The target is an OmpH family outer membrane protein from a Deltaproteobacteria bacterium, and the sequence here may cover only one domain of it. The binder is a 65-residue miniprotein with two helices.

Target sequence: MRRLWVWIVAFTLLGALPVEARSIKIGYVDVQRVLSESRRGQEAKARIEARGAELDRRFQQMQREVKALKEEIEKKGSLMSESALRERQRQYEQKVRQLEDFVRDSRQELQEMERQMVSDLLKEIEGIIAEIGKKEGYTLILEKHRSFILYAPEEIDLTEEVIKALDSKGK

Starting binder: DDDDDDDDDDLADWVSSEFRIITDAIAKSMAEAREDADDDDDIDDAITAAYRAFFSAFRRYFASR

The predicted pose of the binder on its target:
């Protein structure tokens, strides 16, 4: 029966479907460089620096007050009544504690301020990277310093494109 | 308020790690000064030195960024 083996051969040939070949497109981003070179990153840096300078001025004022009181006790303490000397010593100890507290509070404030600004910027940067990846057909986009990249050509470096996109949307 | 925050936190922690190391060093210096100041009249000088080291490191960190 000629028709039977013809159909057997036809079924075998119809089972061979083409497999689509997919290209792989990989990029990387230097996120620290995006933070340092973008307008948004430079504005955050300037704000943290300005707060640090303000805290430094306040510390210097407090430190001068502590020093002045210490010098008063050292130079004039023998001329004071016992009660007056004790009051000056108590004031000195209080101001030293205030100086200590100020240093601790300043460190905590600056750390939290930097962390919050970095966190907010990183969320925006990651959104921009995802948009670039979708738009330009990337399979994978890697962070330069966390991905243990031993070699990559500069042609796949997306850092400048991310900086431009961040600066154009940051309004 | 989403699982995406976990990945952002790890990257943020890594980016901020140098700043945290620099600013945490002052807390260690302050604690050491308090332990070393038994009857020492120089606790205010130790606090000032620790702060000056901190602020110097703070300024260098931002000058390099």
């Amino acid at each position: 029966m000629r028709r039977l083996w013809v159909w057997i051969v036809a079924f075998t040939l119809l089972g061979a479907l083409p497999v689509e070949a997919r290209s792989i497109k990989i990029g990387y981003v230097d996120v620290q460089r995006v933070l340092s070179e973008s307008r948004r990153g430079q504005e955050a840096k300037a704000r943290i620096e300005a707060r640090g300078a303000e805290l430094d001025r306040r510390f210097q004022q407090m430190q001068r007050e502590v020093k002045a009181l210490k010098e008063e006790i050292e130079k004039k303490g023998s001329l004071m009544s016992e009660s007056a000397l004790r009051e000056r010593q108590r004031q000195y100890e209080q101001k030293v504690r205030q100086l200590e507290d100020f240093v601790r509070d300043s460190r905590q404030e600056l750390q939290e301020m930097e962390r919050q600004m970095v966190s907010d910027l990183l969320k925006e940067i990651e959104g921009i990277i995802a948009e670039i990846g979708k738009k330009e057909g990337y399979t994978l986009i890697l962070e330069k310093h966390r991905s243990f990249i031993l070699y990559a050509p500069e042609e796949i470096d997306l850092t400048e494109e991310v900086i431009k996109a961040l600066d154009s949307k940051g309004k | 308020d989403d699982d995406d925050d976990d990945d952002d936190d790890d990257l943020a922690d890594w980016v901020s790690s140098e700043f945290r190391i620099i600013t945490d060093a002052i807390a260690k210096s302050m604690a050491e000064a308090r332990e070393d100041a038994d009857d020492d009249d120089d606790i205010d000088d130790a606090i000032t030195a620790a702060y000056r080291a901190f602020f110097s490191a703070f300024r260098r960190y931002f000058a390099s960024r």

The site is a long, mostly helical surface of the target. Nonpolar residues such as Phe59, Leu99, Val103 and Leu110 lie among charged ones such as Asp56, Lys70, Glu100 and Arg107, with His145 and Arg146 on a loop at one end. All structures here are predictions, and every shift in binding is a computational model's assessment of them, not a measurement.

Each step is compared with the baseline, the best design up to that point.

## Step 1: Asp5 to Trp and Asp24 to Gln

We begin with Asp5 to Trp and Asp24 to Gln, both on the binder's first helix. Predicted binding is weaker.

In the starting design, Asp5 forms a salt bridge with the target's Lys123, while Asp24 pairs with the target's Arg107 and hydrogen-bonds to its Gln111. Neither replacement finds a lasting partner, and the binder's Thr23 also loses its hydrogen bond to Gln111. Giving up charge pairs for nothing in return probably explains the result, though we cannot divide the cost between the changes.

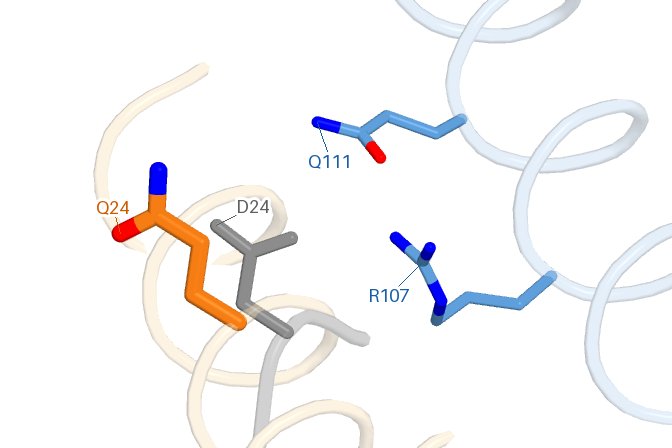
Asp24 to Gln beside the target's Arg107 and Gln111, with the old side chain in gray, the new one in orange and target residues in blue. Only one of the repeated predictions is pictured each time, with dashes for its possible hydrogen bonds; the text follows the consensus of the predictions, so the two can differ.

## Step 2: Tyr51 to Asn

On the binder's second helix, Tyr51 to Asn is predicted to diminish binding sharply.

The tyrosine rests against the target's Asp56, Phe59 and Val103, and hydrogen-bonds to both the side chain and the backbone of Asp56. With asparagine, the model cannot place the binder reliably, so there are no new contacts to read. A short polar side chain presumably cannot cover the surface that the ring does. The starting design stays as the baseline.

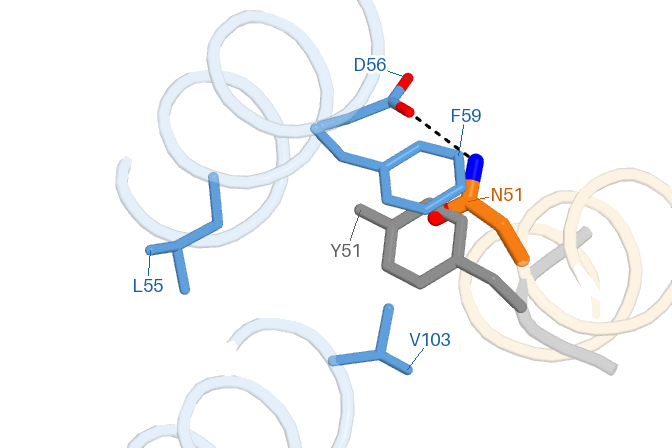
Tyr51 to Asn, shown with the target's Leu55, Asp56, Phe59 and Val103.

## Step 3: Asp10 to Glu and Tyr51 to Trp

This step combines Asp10 to Glu on the first helix with Tyr51 to Trp on the second. The design is predicted to bind much more tightly.

Asp10 only grazes the target's Arg146, whereas the longer glutamate reaches it and forms a salt bridge. Trp51 keeps the packing against the target's Asp56, Phe59 and Val103 and a hydrogen bond to Asp56, though not the one to its backbone. The larger ring also extends to the target's Leu55 and Ser106. Either change could contribute, and both enter the new baseline.

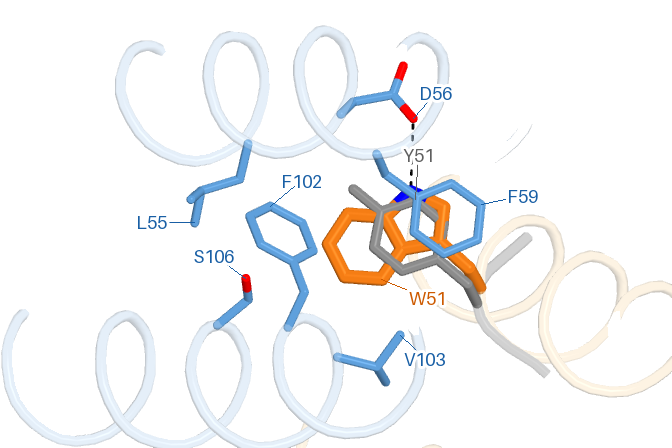
Tyr51 to Trp among the target's Leu55, Asp56, Phe59, Phe102, Val103 and Ser106.

## Step 4: Asp44 to Phe

Near the start of the binder's second helix, Asp44 to Phe is expected to help binding.

The aspartate forms a salt bridge with the target's Lys70, hydrogen-bonds to its Tyr92 and touches its Val66. Phenylalanine gives up those polar links and settles against the target's Gln63, Val66, Lys67 and Leu99. Elsewhere, the binder's Asp40 comes to rest on the target's Tyr92 and Glu93, while its Asp24 loses its bonds to Arg107 and Gln111.

Burying a ring against valine, leucine and the carbon stretches of polar side chains seems to be worth more here than the lost bonds. Phe44 joins the baseline.

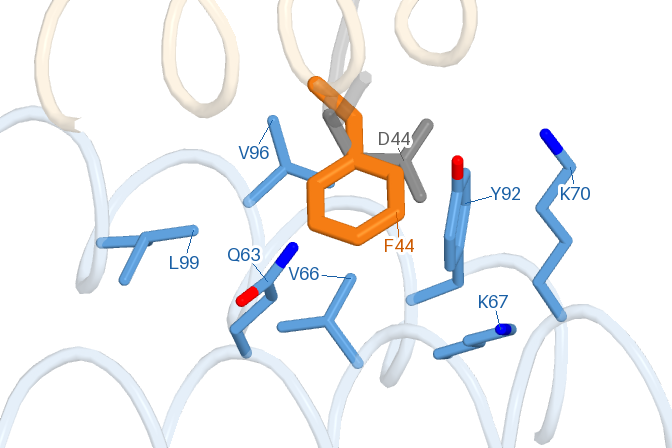
Asp44 to Phe, with the target's Gln63, Val66, Lys67, Lys70, Tyr92, Val96 and Leu99.

## Step 5: Trp51 to Phe

Back at binder position 51, Trp51 to Phe makes predicted binding weaker.

Phenylalanine still meets the target's Asp56, Phe59 and Val103, but it falls short of Leu55 and Ser106 and has no ring NH to donate a hydrogen bond to Asp56. Being aromatic is apparently only part of the job, with tryptophan's size, its donor or both supplying the rest. The baseline keeps Trp51.

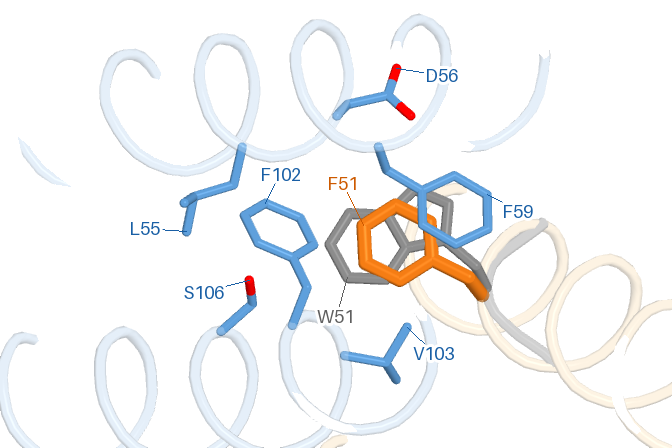
Trp51 to Phe, surrounded by the target's Leu55, Asp56, Phe59, Phe102, Val103 and Ser106.

## Step 6: Ala50 to Glu

One residue earlier on the binder's second helix, Ala50 to Glu is expected to hurt binding.

The alanine has no consistent contact with the target. Glutamate reaches the target's Val103, putting a charged side chain against a nonpolar one. On the first helix, the binder's Ile26 loses Val103 and its Ser16 loses a hydrogen bond to the target's Glu114, although Asp24 recovers its polar links. The new contact may simply be a poor chemical match, and Ala50 stays.

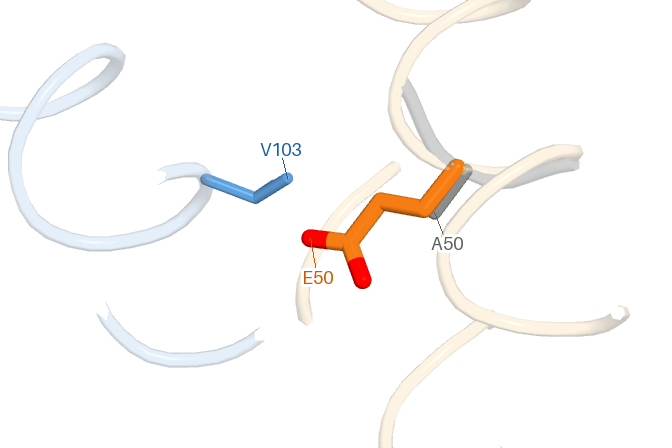
Ala50 to Glu next to the target's Val103.

## Step 7: Ile47 to Lys

With Ile47 to Lys, also on the second helix, the binder is predicted to bind far more weakly.

Isoleucine packs against the target's Phe59, Leu99 and Glu100. Lysine forms a salt bridge with Glu100 but leaves the nonpolar residues behind. The first helix shifts too, with the binder's Phe19 losing the target's Leu110 and its Ile26 losing Val103 and Arg107. A charge pair seems a poor substitute for this hydrophobic packing, and the change is dropped.

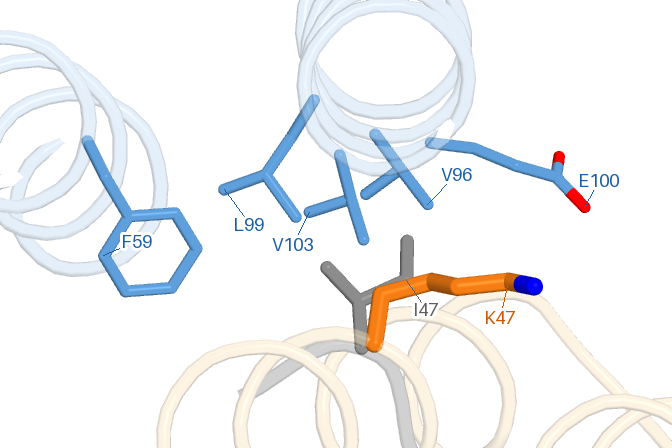
Ile47 to Lys, with the target's Phe59, Val96, Leu99, Glu100 and Val103.

## Step 8: Phe55 to Leu

Farther along the binder's second helix, Phe55 to Leu leaves predicted binding about the same.

The ring lies across the target's Gly52, Ala53 and Asp56. Leucine touches only Asp56, which also picks up a salt bridge from the binder's Arg59. That bridge may offset the lost packing, or the packing may count for little. With no clear gain, Phe55 remains.

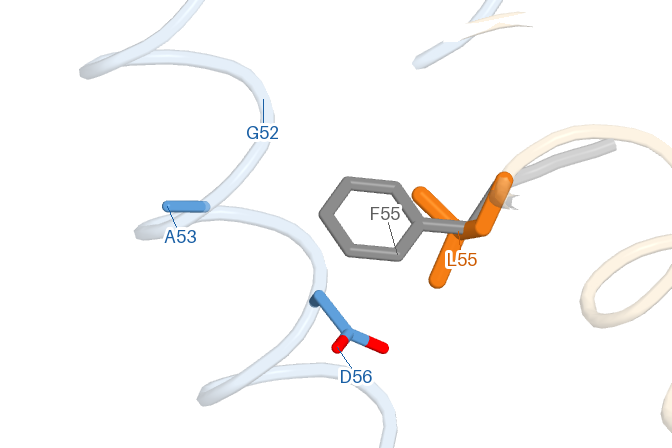
Phe55 to Leu beside the target's Gly52, Ala53 and Asp56.

## Step 9: Trp51 to Phe and Tyr61 to Thr

Here Trp51 to Phe comes with Tyr61 to Thr, near the end of the second helix. Together they are predicted to diminish binding.

Phe51 again lacks the contacts with the target's Leu55 and Ser106 and the hydrogen bond to Asp56. Binder position 61 is peripheral: tyrosine just brushes the target's Glu114, and threonine brushes Glu114 and Lys45. Since Phe51 alone is expected to hurt, it could account for the result. Neither change is kept.

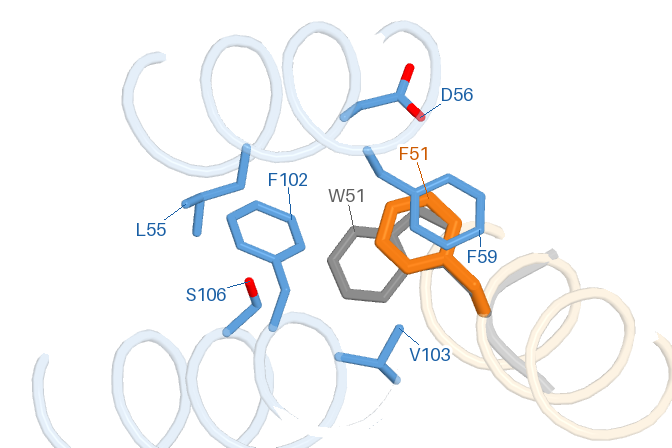
Trp51 to Phe, one of this step's changes, with the target's Leu55, Asp56, Phe59, Val103 and Ser106.

## Step 10: Asp24 to Asn and Trp51 to Phe

Asp24 to Asn on the first helix is paired with Trp51 to Phe. The design is predicted to bind more weakly.

In the current baseline, Asp24 makes only faint contact with the target's Arg107 and Gln111. Asparagine forms a hydrogen bond to Gln111, but Phe51 shows the same reduced footprint as before. Whatever that bond adds, it does not appear to cover the loss of tryptophan, and the baseline stands.

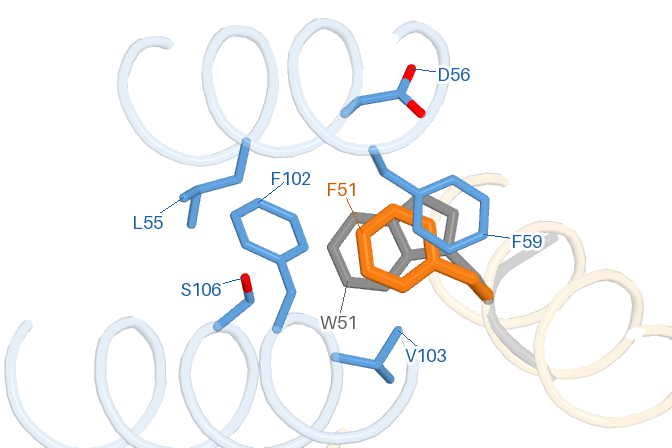
The Trp51 to Phe change amid the target's Leu55, Asp56, Phe59, Val103 and Ser106.

## Step 11: Trp51 to Phe and Phe62 to Met

Next come Trp51 to Phe and Phe62 to Met, the latter at the far end of the second helix. Predicted binding is weaker for the pair.

Methionine preserves Phe62's packing against the target's Lys45, Ile48 and Glu49, and adds a backbone hydrogen bond to Lys45. Phe51 once more loses the target's Leu55, Ser106 and the bond to Asp56, while the binder's Ile26 slips off Val103 and Arg107. Methionine may be tolerable, but this step cannot show that separately. Both changes are set aside.

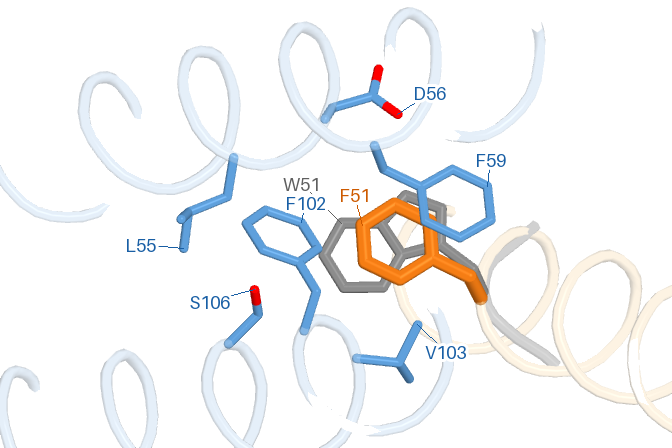
Trp51 to Phe, viewed with the target's Leu55, Asp56, Phe59, Val103 and Ser106.

## Step 12: Ile47 to Asp

On the binder's second helix, Ile47 to Asp is expected to hurt binding.

Like lysine, aspartate loses the target's Phe59 and Leu99, and it also puts a negative charge beside the target's Glu100. Both charges fare worse than isoleucine, which points to lost nonpolar packing as the shared problem. The contacts do not explain why lysine, with its salt bridge, suffers more. Ile47 stays.

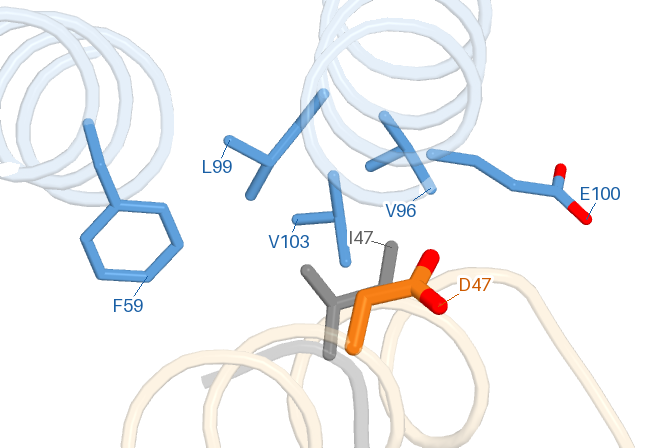
Ile47 to Asp, with the target's Phe59, Val96, Leu99, Glu100 and Val103.

## Step 13: Phe19 to Tyr and Arg20 to Tyr

Two neighbors on the first helix change together, Phe19 to Tyr and Arg20 to Tyr. Predicted binding is much weaker.

Phe19 packs against the target's Leu110 and Glu114, while Tyr19 hardly engages them. Tyr20 does rest on the target's Gln111, which arginine only skims. Earlier in the helix, the binder's Glu10 loses its salt bridge to Arg146, and its Leu11 moves from the target's Leu122 to Arg115. The helix seems to sit differently, perhaps because the added hydroxyl at 19 fits badly, but neither change is tested alone. Neither is carried forward.

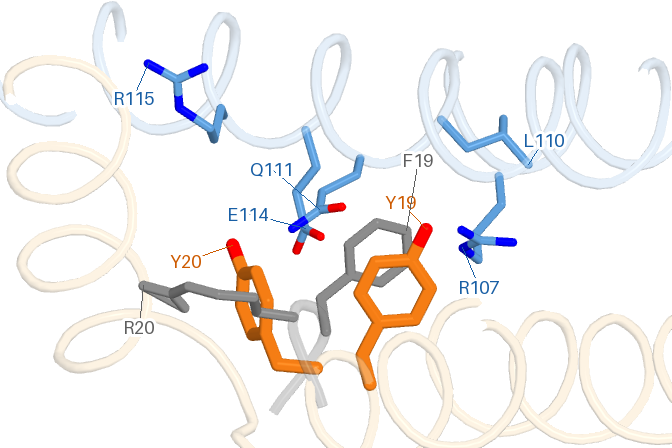
Phe19 to Tyr and Arg20 to Tyr, with the target's Arg107, Leu110, Gln111, Glu114 and Arg115.

## Step 14: Phe55 to His

Phe55 to His, on the binder's second helix, makes no real difference to predicted binding.

Histidine gives up the target's Gly52 and Ala53 but stays against Asp56 and hydrogen-bonds to it. As with leucine, less packing comes with a new polar link, and the trade looks even. The baseline is unchanged.

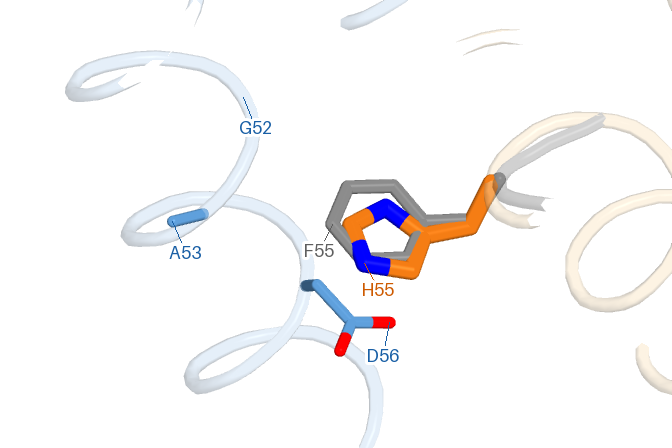
Phe55 to His near the target's Gly52, Ala53 and Asp56.

## Step 15: Phe55 to Tyr

At the same binder position, Phe55 to Tyr is predicted to bind about as tightly as the baseline.

Tyrosine covers the target's Gly52, Ala53 and Asp56 just as phenylalanine does, and its hydroxyl adds no bond. Taken with leucine and histidine, this suggests a forgiving position. Phe55 is retained.

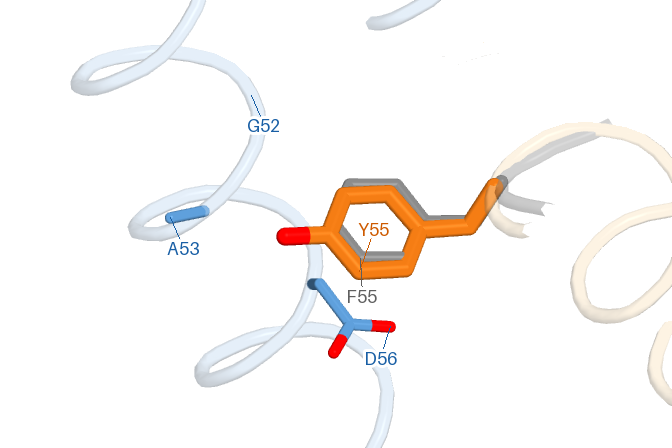
Phe55 to Tyr alongside the target's Gly52, Ala53 and Asp56.

## Step 16: Thr23 to Gly

On the binder's first helix, Thr23 to Gly leaves predicted binding essentially unchanged.

Threonine touches the target's Arg107 and Gln111 and hydrogen-bonds to the latter, while glycine has almost no contact with either. Other packing shifts: the binder's Ile26 and Met30 lose the target's Val103, its Ile47 gains it, and its Phe54 reaches Arg107. These gains may compensate, or threonine's contacts may add little. The baseline keeps Thr23.

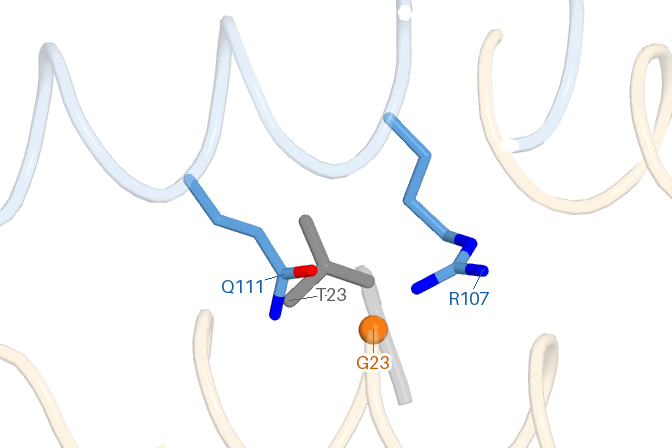
Thr23 to Gly beside the target's Arg107 and Gln111.

## The resulting design

The best design overall is the one from step 4, carrying Asp10 to Glu, Asp44 to Phe and Tyr51 to Trp. It is predicted to bind much more tightly than the starting design, and the model is confident in its interface.

Final binder: DDDDDDDDDELADWVSSEFRIITDAIAKSMAEAREDADDDDDIFDAITAAWRAFFSAFRRYFASR

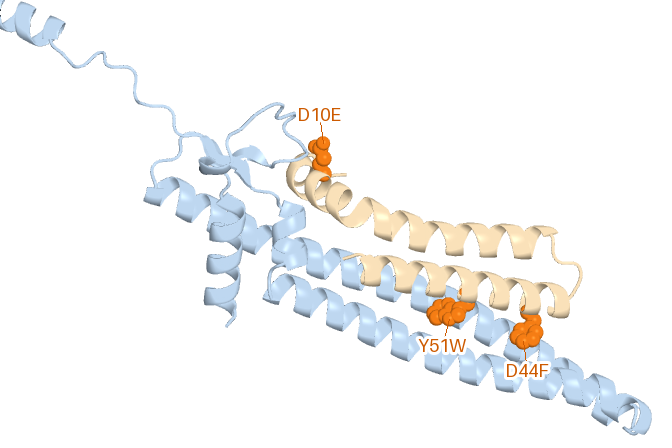
The whole final complex, with the target in pale blue, the binder in pale orange and side chains that differ from the start as orange spheres.

## What this target wants

The predictions favor a hydrophobic stripe along the binder's second helix. Position 51 does best with tryptophan, a broad ring that spans the target's Leu55, Phe59, Val103 and Ser106 and can hydrogen-bond to Asp56. Position 47 favors a nonpolar side chain such as isoleucine against the target's Phe59 and Leu99. At position 44, phenylalanine against the target's Val66 and Leu99 is preferred to aspartate and its salt bridge.

On the first helix, the favored design has Phe19 on the target's Leu110 and Glu10 paired with Arg146, though both were varied only alongside other changes. The binder's Trp14, Val15, Ile26, Met30, Phe54 and Phe58 also pack against the target, but their importance is untested. Positions 55 and 23 appear to leave room for choice.

The predictions argue against a smaller side chain at 51, either charge at 47, glutamate at 50 and paired tyrosines at 19 and 20. They also disfavor replacing Asp5 and Asp24 together with residues that find no partner. On this surface, a new salt bridge or hydrogen bond is not expected to pay for losing the central nonpolar packing.